User: Which surface of the target, an Actinomycetes flavin reductase domain-containing protein, does this nanobody cover?

Target: MKTLTSDLTQDVSRLRRLYGRYPTGVAAICAVRDGQPVGIVATSFTPVSIEPALVSICVQHTSTTWPRLSRDGHVGISVLAEGHAEVSRQLAAKTGDRFAGLTWFAGDSSAVFLADAAAWLDCRITSSITAGDHDVVLLEVTGAADDDTVSPLIFHDSRFRTMLADD

Starting nanobody: DVQLVESGGGLVQPGGSLRLSCAASGFTFSDYWLGWFRQAPGKEREFIGSISEDGRIKFYAVSEKGRFTISRDNSKNTLYLQMNSLRPEDTAVYYCAAWKGLTLPRDGYWGQGTLVTVSS

Predicted starting complex, target first:
């Protein structure tokens, strides 16, 4: 039995829940490798710079997918939409065909983009910085598109949420 | 029997405009993504932009900075590229390509190209 007051930062579950209080978007990072689509999902996607156009993601050192995904230095980033909650779970799954039944399209490079997303970024990996149990990966945006009719997917309290309709 | 034929290239002065066309035949045009690429002598082929089957999604290389506009007319099986504010570094052979959304552009159909020369 652990005490709540003495181990907050050492209790992985508590810290993960605390971090989950910060709402994020959800991004899929995908590419074709060896003729097959490969991808991960991240809630750590962050725009970094306008000129040059830079974004970042954080990737766990234990990721078994990232080494293969990052190999060629080019990936596609899809900013996921409110309709993509199940797609996010499927892409994060440990077993099964992560891309079964998904609609996607490719860019000029080996980048892969998921259909019906809010935005798409064709990216080149520029650097990685070790930060504890993750790498902070910096990427240059080389091509982009968006669909302004699509509302983004939100991740908060370990749950997928949608935005409140405005007014 | 699949063909993509680019036209509209030529010599133009810096600051000028050109409209490229790509006429397609031998496949169901409206089922394909379409795109424009270019290759200058001694350089790798460079992506310019692409457009989804229904024209709703338009992808552009960041380097173009809004000078180029991609469009398609599915009733005429034709892809277009409007190029404005042309510079000498836009001199290249321009290619159109067509691919299905589950394939890479390099695995699709390609035209033979049209030459654009920008010089005074």
């Amino acid at each position: 039995m652990k005490t709540l007051t003495s181990d907050l930062t050492q209790d992985v579950s508590r810290l993960r829940r605390l971090y989950g209080r910060y709402p994020t978007g959800v991004a899929a990072i995908c590419a074709v490798r060896d003729g097959q689509p490969v991808g991960i999902v991240a809630t750590s996607f962050t725009p970094v710079s306008i000129e040059p156009a830079l974004v970042s993601i954080c990737v766990q050192h234990t990721s078994t997918t990232w080494p293969r995904l990052s190999r060629d230095g080019h990936v596609g980033i899809s900013v996921l939409a409110e309709g993509h909650a199940e797609v996010s779970r499927q892409l994060a799954a440990k077993t099964g065909d992560r891309f079964a039944g998904l609609t996607w399209f490719a860019g000029d490079s080996s980048a892969v983009f998921l259909a019906d997303a809010a935005a798409w970024l064709d990216c080149r990996i520029t650097s990685s910085i070790t930060a504890g149990d993750h790498d902070v990966v910096l990427l240059e945006v080389t091509g982009a598109a968006d669909d302004d009719t699509v509302s983004p997917l939100i991740f908060h309290d370990s749950r997928f949420r949608t935005m409140l309709a405005d007014d | 029997d699949v063909q993509l034929v680019e036209s509209g290239g030529g010599l133009v002065q810096p600051g000028g405009s050109l409209r490229l066309s790509c006429a397609a035949s031998g496949f169901t045009f409206s089922d394909y993504w379409l795109g424009w690429f270019r290759q200058a002598p001694g350089k790798e082929r460079e992506f310019i932009g692409s457009i989804s089957e229904d024209g709703r999604i338009k992808f552009y290389a960041v380097s173009e900075k809004g000078r180029f506009t991609i469009s398609r007319d599915n009733s005429k099986n034709t892809l277009y590229l409007q190029m404005n504010s042309l510079r000498p570094e836009d001199t290249a052979v321009y290619y159109c390509a067509a691919w299905k959304g589950l394939t890479l552009p390099r695995d699709g159909y390609w035209g033979q190209g049209t030459l654009v020369t920008v010089s005074s």

Reply: Mostly strands. Binder F59, Y60 and V62 lie along target residues 141–145, while CDR3 meets target residues 104–108. Numbering is sequential along each chain, not by antibody convention. All structures and binding effects here are computed, not measured.

User: Taking the best design so far as each step's parent, what does L104Y do?

Reply: Predicted binding is weaker. This CDR3 leucine rests on target A106. Tyrosine may be too bulky there, though the variant has no reliable pose.

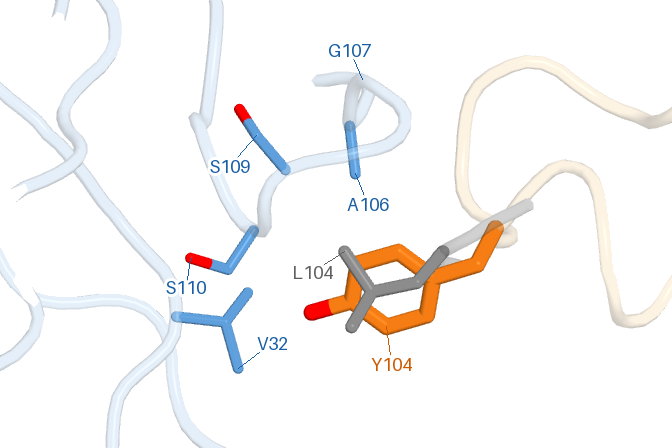
L104Y near target V32, A106 and G107, with the old side chain gray, the new orange and target residues blue. Dashes in these pictures mark polar contacts in a single prediction; the text counts only contacts that most of the models share.

User: And P105D?

Reply: It ranks far lower. The CDR3 proline lies against target G107 and D108. The variant's placement is uncertain, but aspartate could loosen the loop and repel target D108.

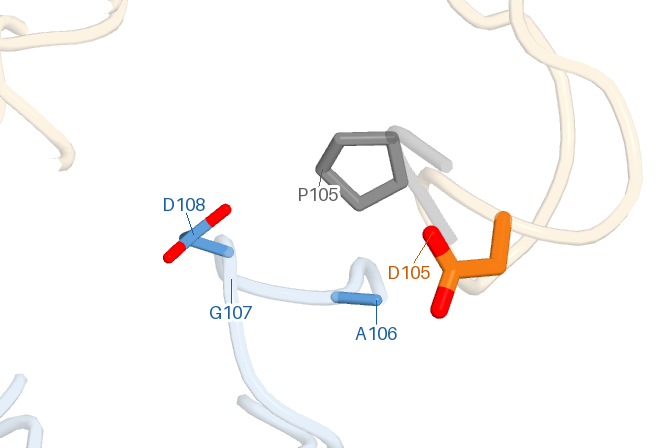
P105D, laid onto the parent's pose, near target A106, G107 and D108.

User: What about I57V, in CDR2?

Reply: The swap is computed to be unfavorable. Isoleucine touches target W120, which the shorter valine may reach less well; no dependable structure confirms this.

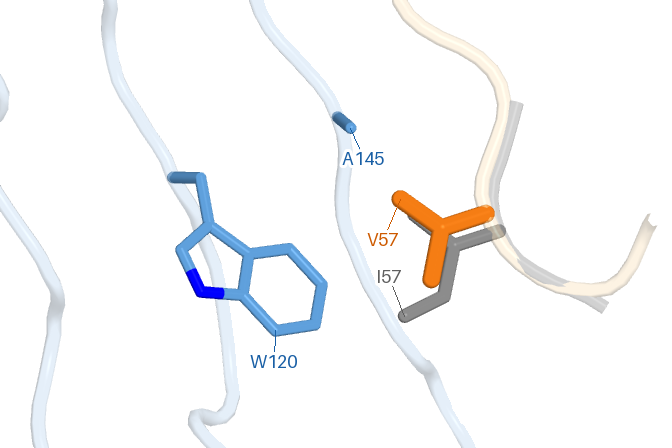
I57V beside target W120 and A145.

User: How does D54N/L102Q fare?

Reply: Predicted binding is stronger, making this the parent. Glutamine keeps leucine's contact with target W104 and adds a hydrogen bond to its backbone, while binder L104 leaves target A106. CDR2 position 54 has no lasting contact either way, so the bond is a plausible cause, though neither swap is isolated.

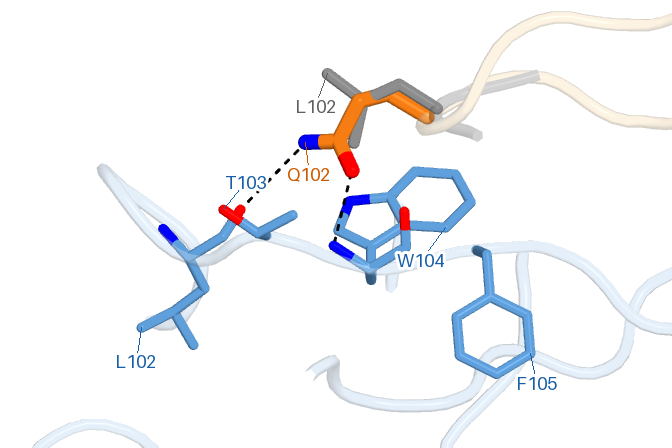
L102Q beside target T103, W104 and F105.

User: What happens with F59R/R106N?

Reply: It ranks much lower, with no convincing pose. In CDR2, F59 covers target F105, F113, W120, D122 and 143–145, whereas CDR3's R106 has no steady partner. Charge may suit that largely nonpolar patch poorly, but either swap could contribute.

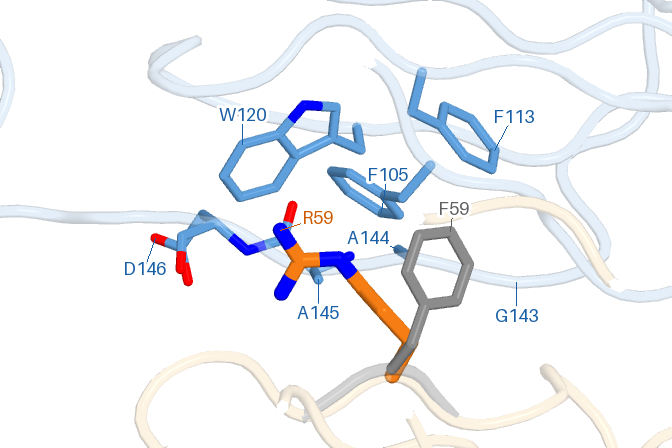
F59R, laid onto the parent's pose, near target F105, F113 and W120.

User: And Q102Y/P105H?

Reply: Predicted binding is far weaker. The pair replaces the glutamine bonded to target W104 and the proline grazing target 106–108. Without a trustworthy pose, the cause stays open.

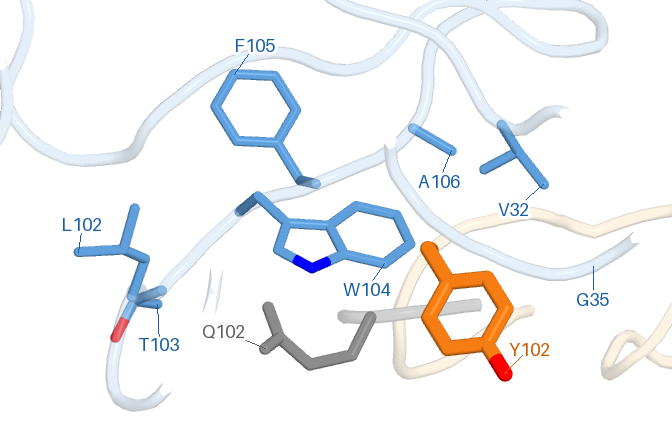
Q102Y, laid onto the parent's pose, near target T103, W104 and F105.

User: What does Q102G do?

Reply: It ranks lower. Glycine bonds to target W104 backbone to backbone but loses glutamine's packing, suggesting that the side chain matters. Binder P105 gains contact with target A106, and binder F47 loses target D108.

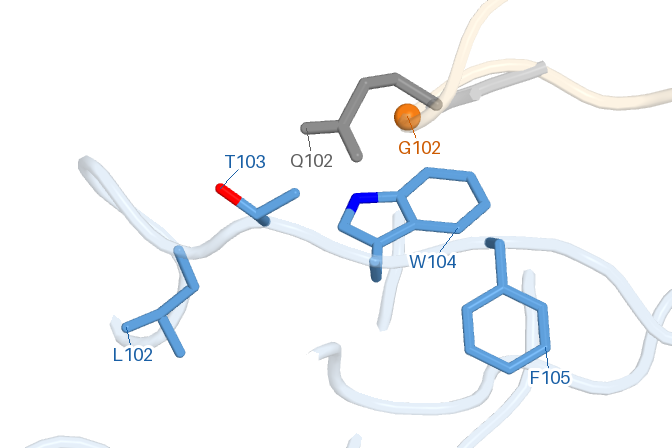
Q102G beside target T103 and W104.

User: How about R56E/P105Q?

Reply: The pair is computed to be highly unfavorable and cannot be placed reliably. It removes CDR2's salt bridge from R56 to target D147, plus the proline beside target 106–108. This step alone cannot separate those losses.

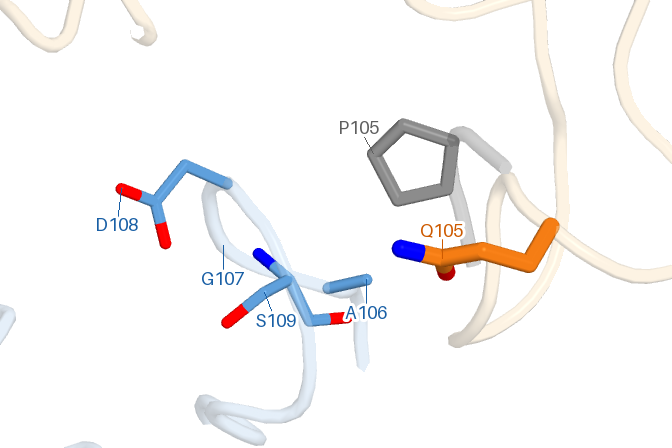
P105Q, laid onto the parent's pose, near target A106, G107 and D108.

User: And Q102N?

Reply: It ranks higher and becomes the parent. Asparagine keeps the contacts with target W104, adds a backbone-to-backbone bond there, hydrogen-bonds to target L102's backbone and touches target T103. Binder P105 also settles against target A106. The shorter amide probably lets the loop fit closer to the strand.

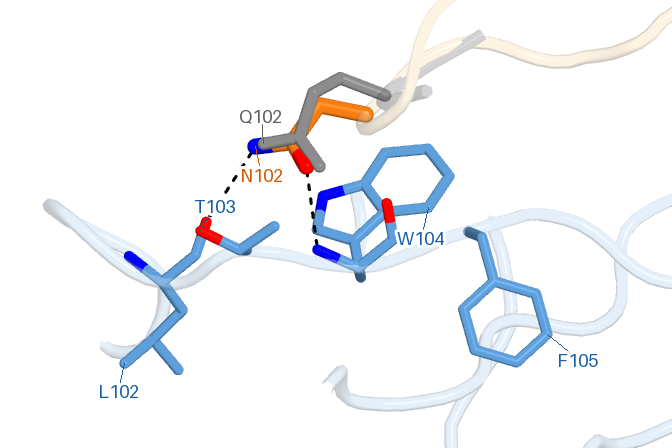
Q102N beside target L102, T103 and W104.

User: What comes of N102D/T103D?

Reply: Predicted binding is much weaker, and the pose is unresolved. Aspartate's side chain cannot donate hydrogen bonds to the target backbone as asparagine's can. Binder T103 only brushes target W104 and A106, but a second charge there may also cost something.

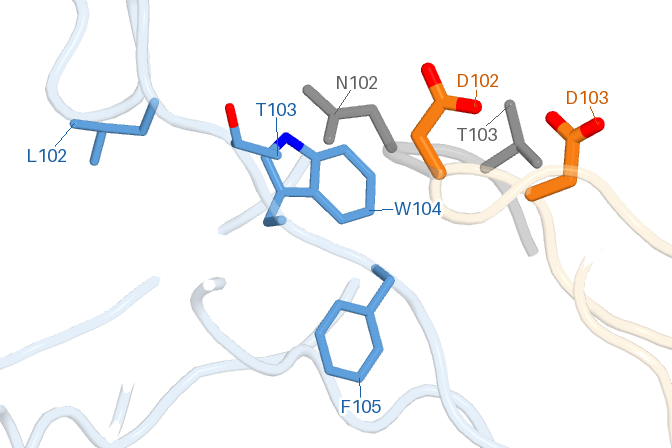
N102D/T103D near target L102, T103 and W104.

User: And W99Y/N102L?

Reply: It ranks far lower, without a credible pose. Leucine gives up side-chain hydrogen bonding near target L102 and W104, while CDR3's W99 only skims target A106. Either swap may be responsible.

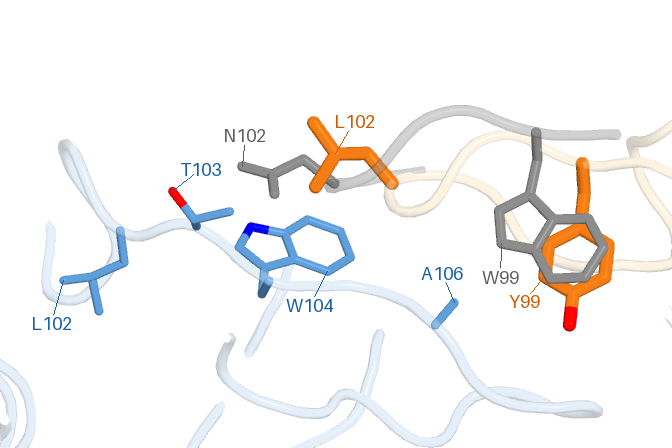
W99Y/N102L near target L102, W104 and A106.

User: What about I57Y?

Reply: Predicted binding is weaker. Tyrosine keeps isoleucine's contact with target W120 but loses target D147, although binder R56 gains a salt bridge to target D116. With valine also ranking lower, isoleucine's size and shape seem preferred.

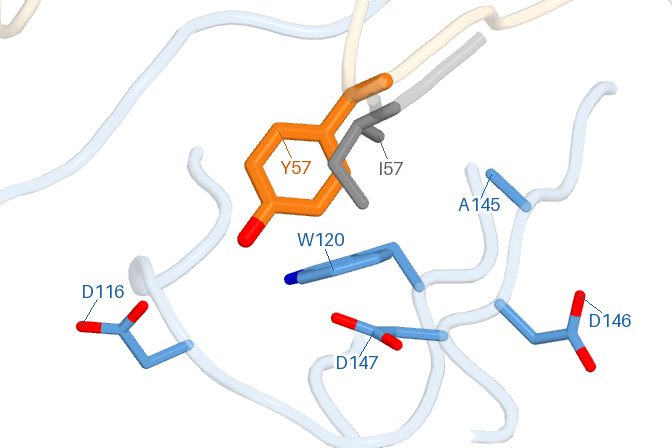
I57Y near target D116, W120 and D147.

User: How does R56Y/N102K compare?

Reply: It ranks lower, and the nanobody sits differently. The salt bridge to target D147 and the bonds to target L102 and W104 disappear. Tyrosine merely grazes target G143 and A144, and lysine target D147 and T149, apparently poor compensation.

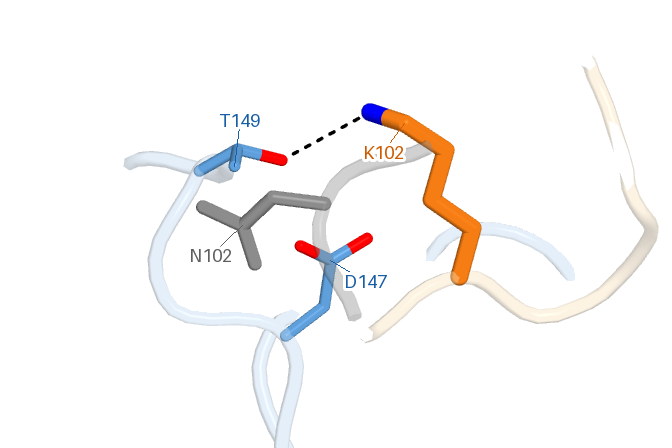
N102K near target D147 and T149, with the parent laid onto the new pose.

User: And R56E alone?

Reply: Predicted binding is about unchanged, so the parent stays. Glutamate finds no steady partner to replace the salt bridge with target D147, while binder L104 picks up target W104. The bridge appears dispensable, which points toward P105Q in the earlier pair, albeit on another parent.

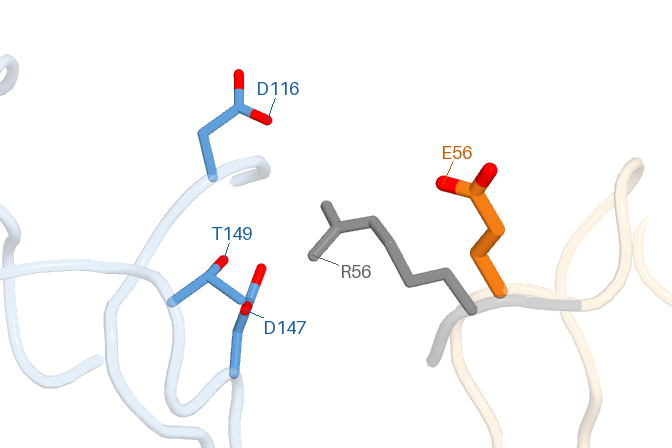
R56E near target D116, D147 and T149.

User: What does G101A/N102E do?

Reply: It ranks about level and is not kept. Alanine, like glycine, hardly reaches target W104. Glutamate retains the packing and backbone bonds there but loses the bond to target L102, a loss this pair tolerates.

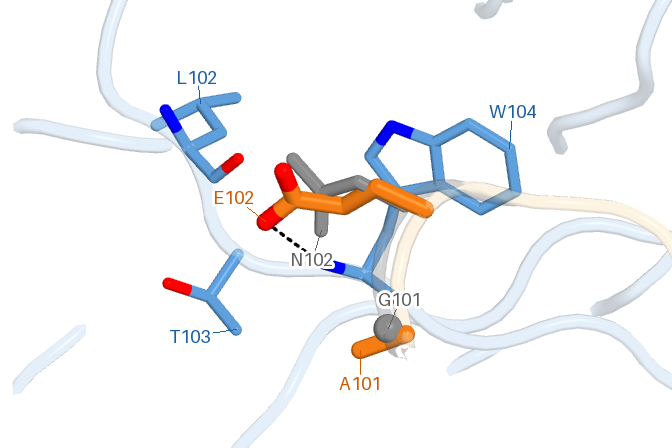
G101A/N102E beside target L102, T103 and W104.

User: And G101I/N102Y?

Reply: The pair is computed to be roughly neutral, leaving the parent in place. Isoleucine reaches target F105. Tyrosine keeps the packing and the bond to target L102, but not the bonds to target W104. Binder F59 loses target D122 and G143, and binder P105 loses target A106. Gains and losses may cancel.

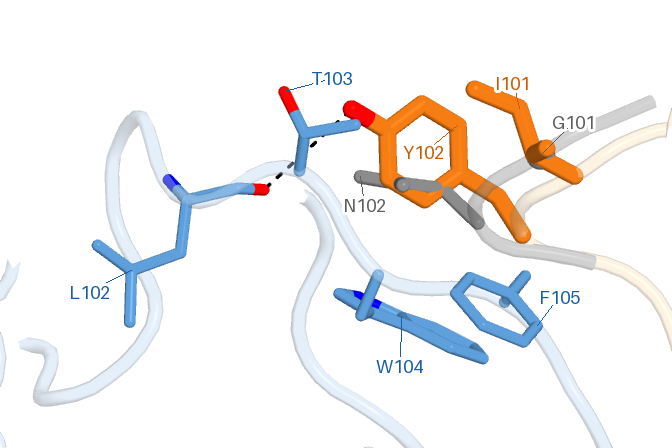
G101I/N102Y beside target L102, W104 and F105.

User: How about W99I/G101A?

Reply: Predicted binding is stronger, and both swaps carry forward. Position 99 gives up its light touch on target A106, while alanine now meets target F105. In the framework, F37 replaces F47 against target D108, and binder R45 forms a salt bridge to that aspartate. Less bulk at 99 may let the interface resettle, but neither swap is tested alone.

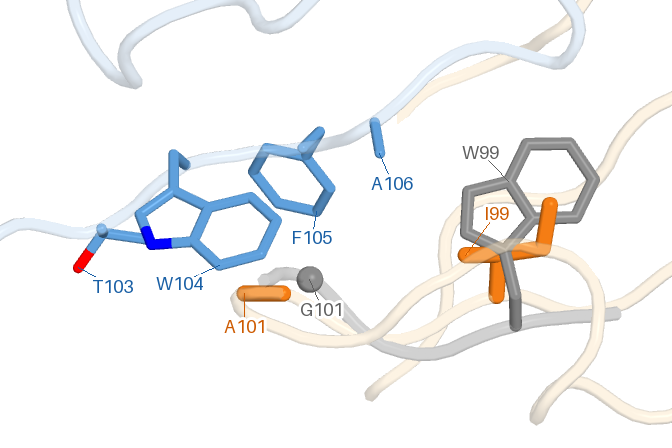
W99I/G101A near target W104, F105 and A106.

User: And F59R by itself?

Reply: It ranks lower. Arginine gains a salt bridge to target D122 but loses phenylalanine's contacts with target W120 and G143. The aromatic ring's packing seems worth more than the charge pair.

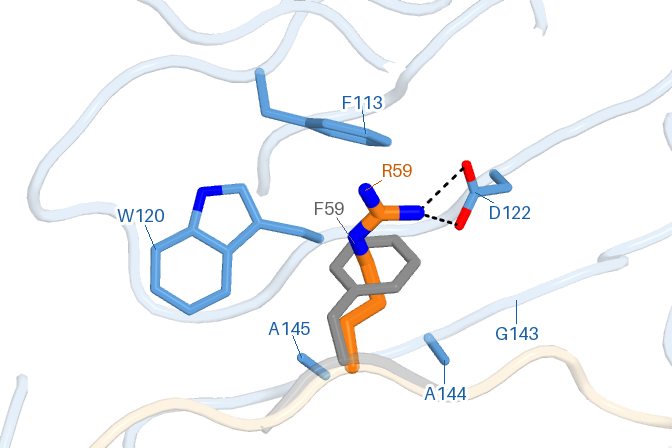
F59R among target F113, W120 and D122.

User: Which design is best overall, and what does this target want?

Reply: The D54N/W99I/G101A/L102N variant ranks far higher than the start, with a confidently predicted interface.

Its sequence: DVQLVESGGGLVQPGGSLRLSCAASGFTFSDYWLGWFRQAPGKEREFIGSISENGRIKFYAVSEKGRFTISRDNSKNTLYLQMNSLRPEDTAVYYCAAIKANTLPRDGYWGQGTLVTVSS

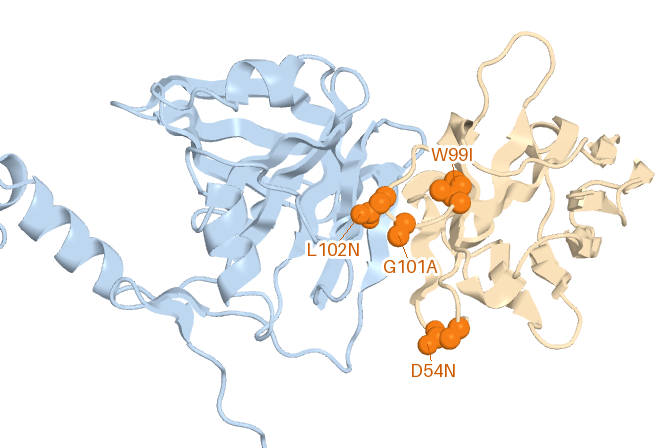
The whole final complex, target pale blue and binder pale orange, with side chains that differ from the start as orange spheres.

The predictions favor nonpolar packing combined with hydrogen bonds to the target's strand backbones. On one side, that means phenylalanine at binder 59 against target F113 and W120, isoleucine at 57 beside it, and backbone bonds from binder Y60 and V62 to target A144 and T142.

In CDR3, they favor asparagine at 102, bonded to the backbone of target L102 and W104, though glutamate or tyrosine is tolerated alongside a swap at 101. They also favor alanine at 101 against target F105, paired with isoleucine at 99, and proline at 105 against target A106. Binder R56's salt bridge looks optional.

They argue against arginine at 59, valine or tyrosine at 57, tyrosine at 104, paired aspartates at 102 and 103, and replacing binder P105, since every variant lacking that proline ranks far lower.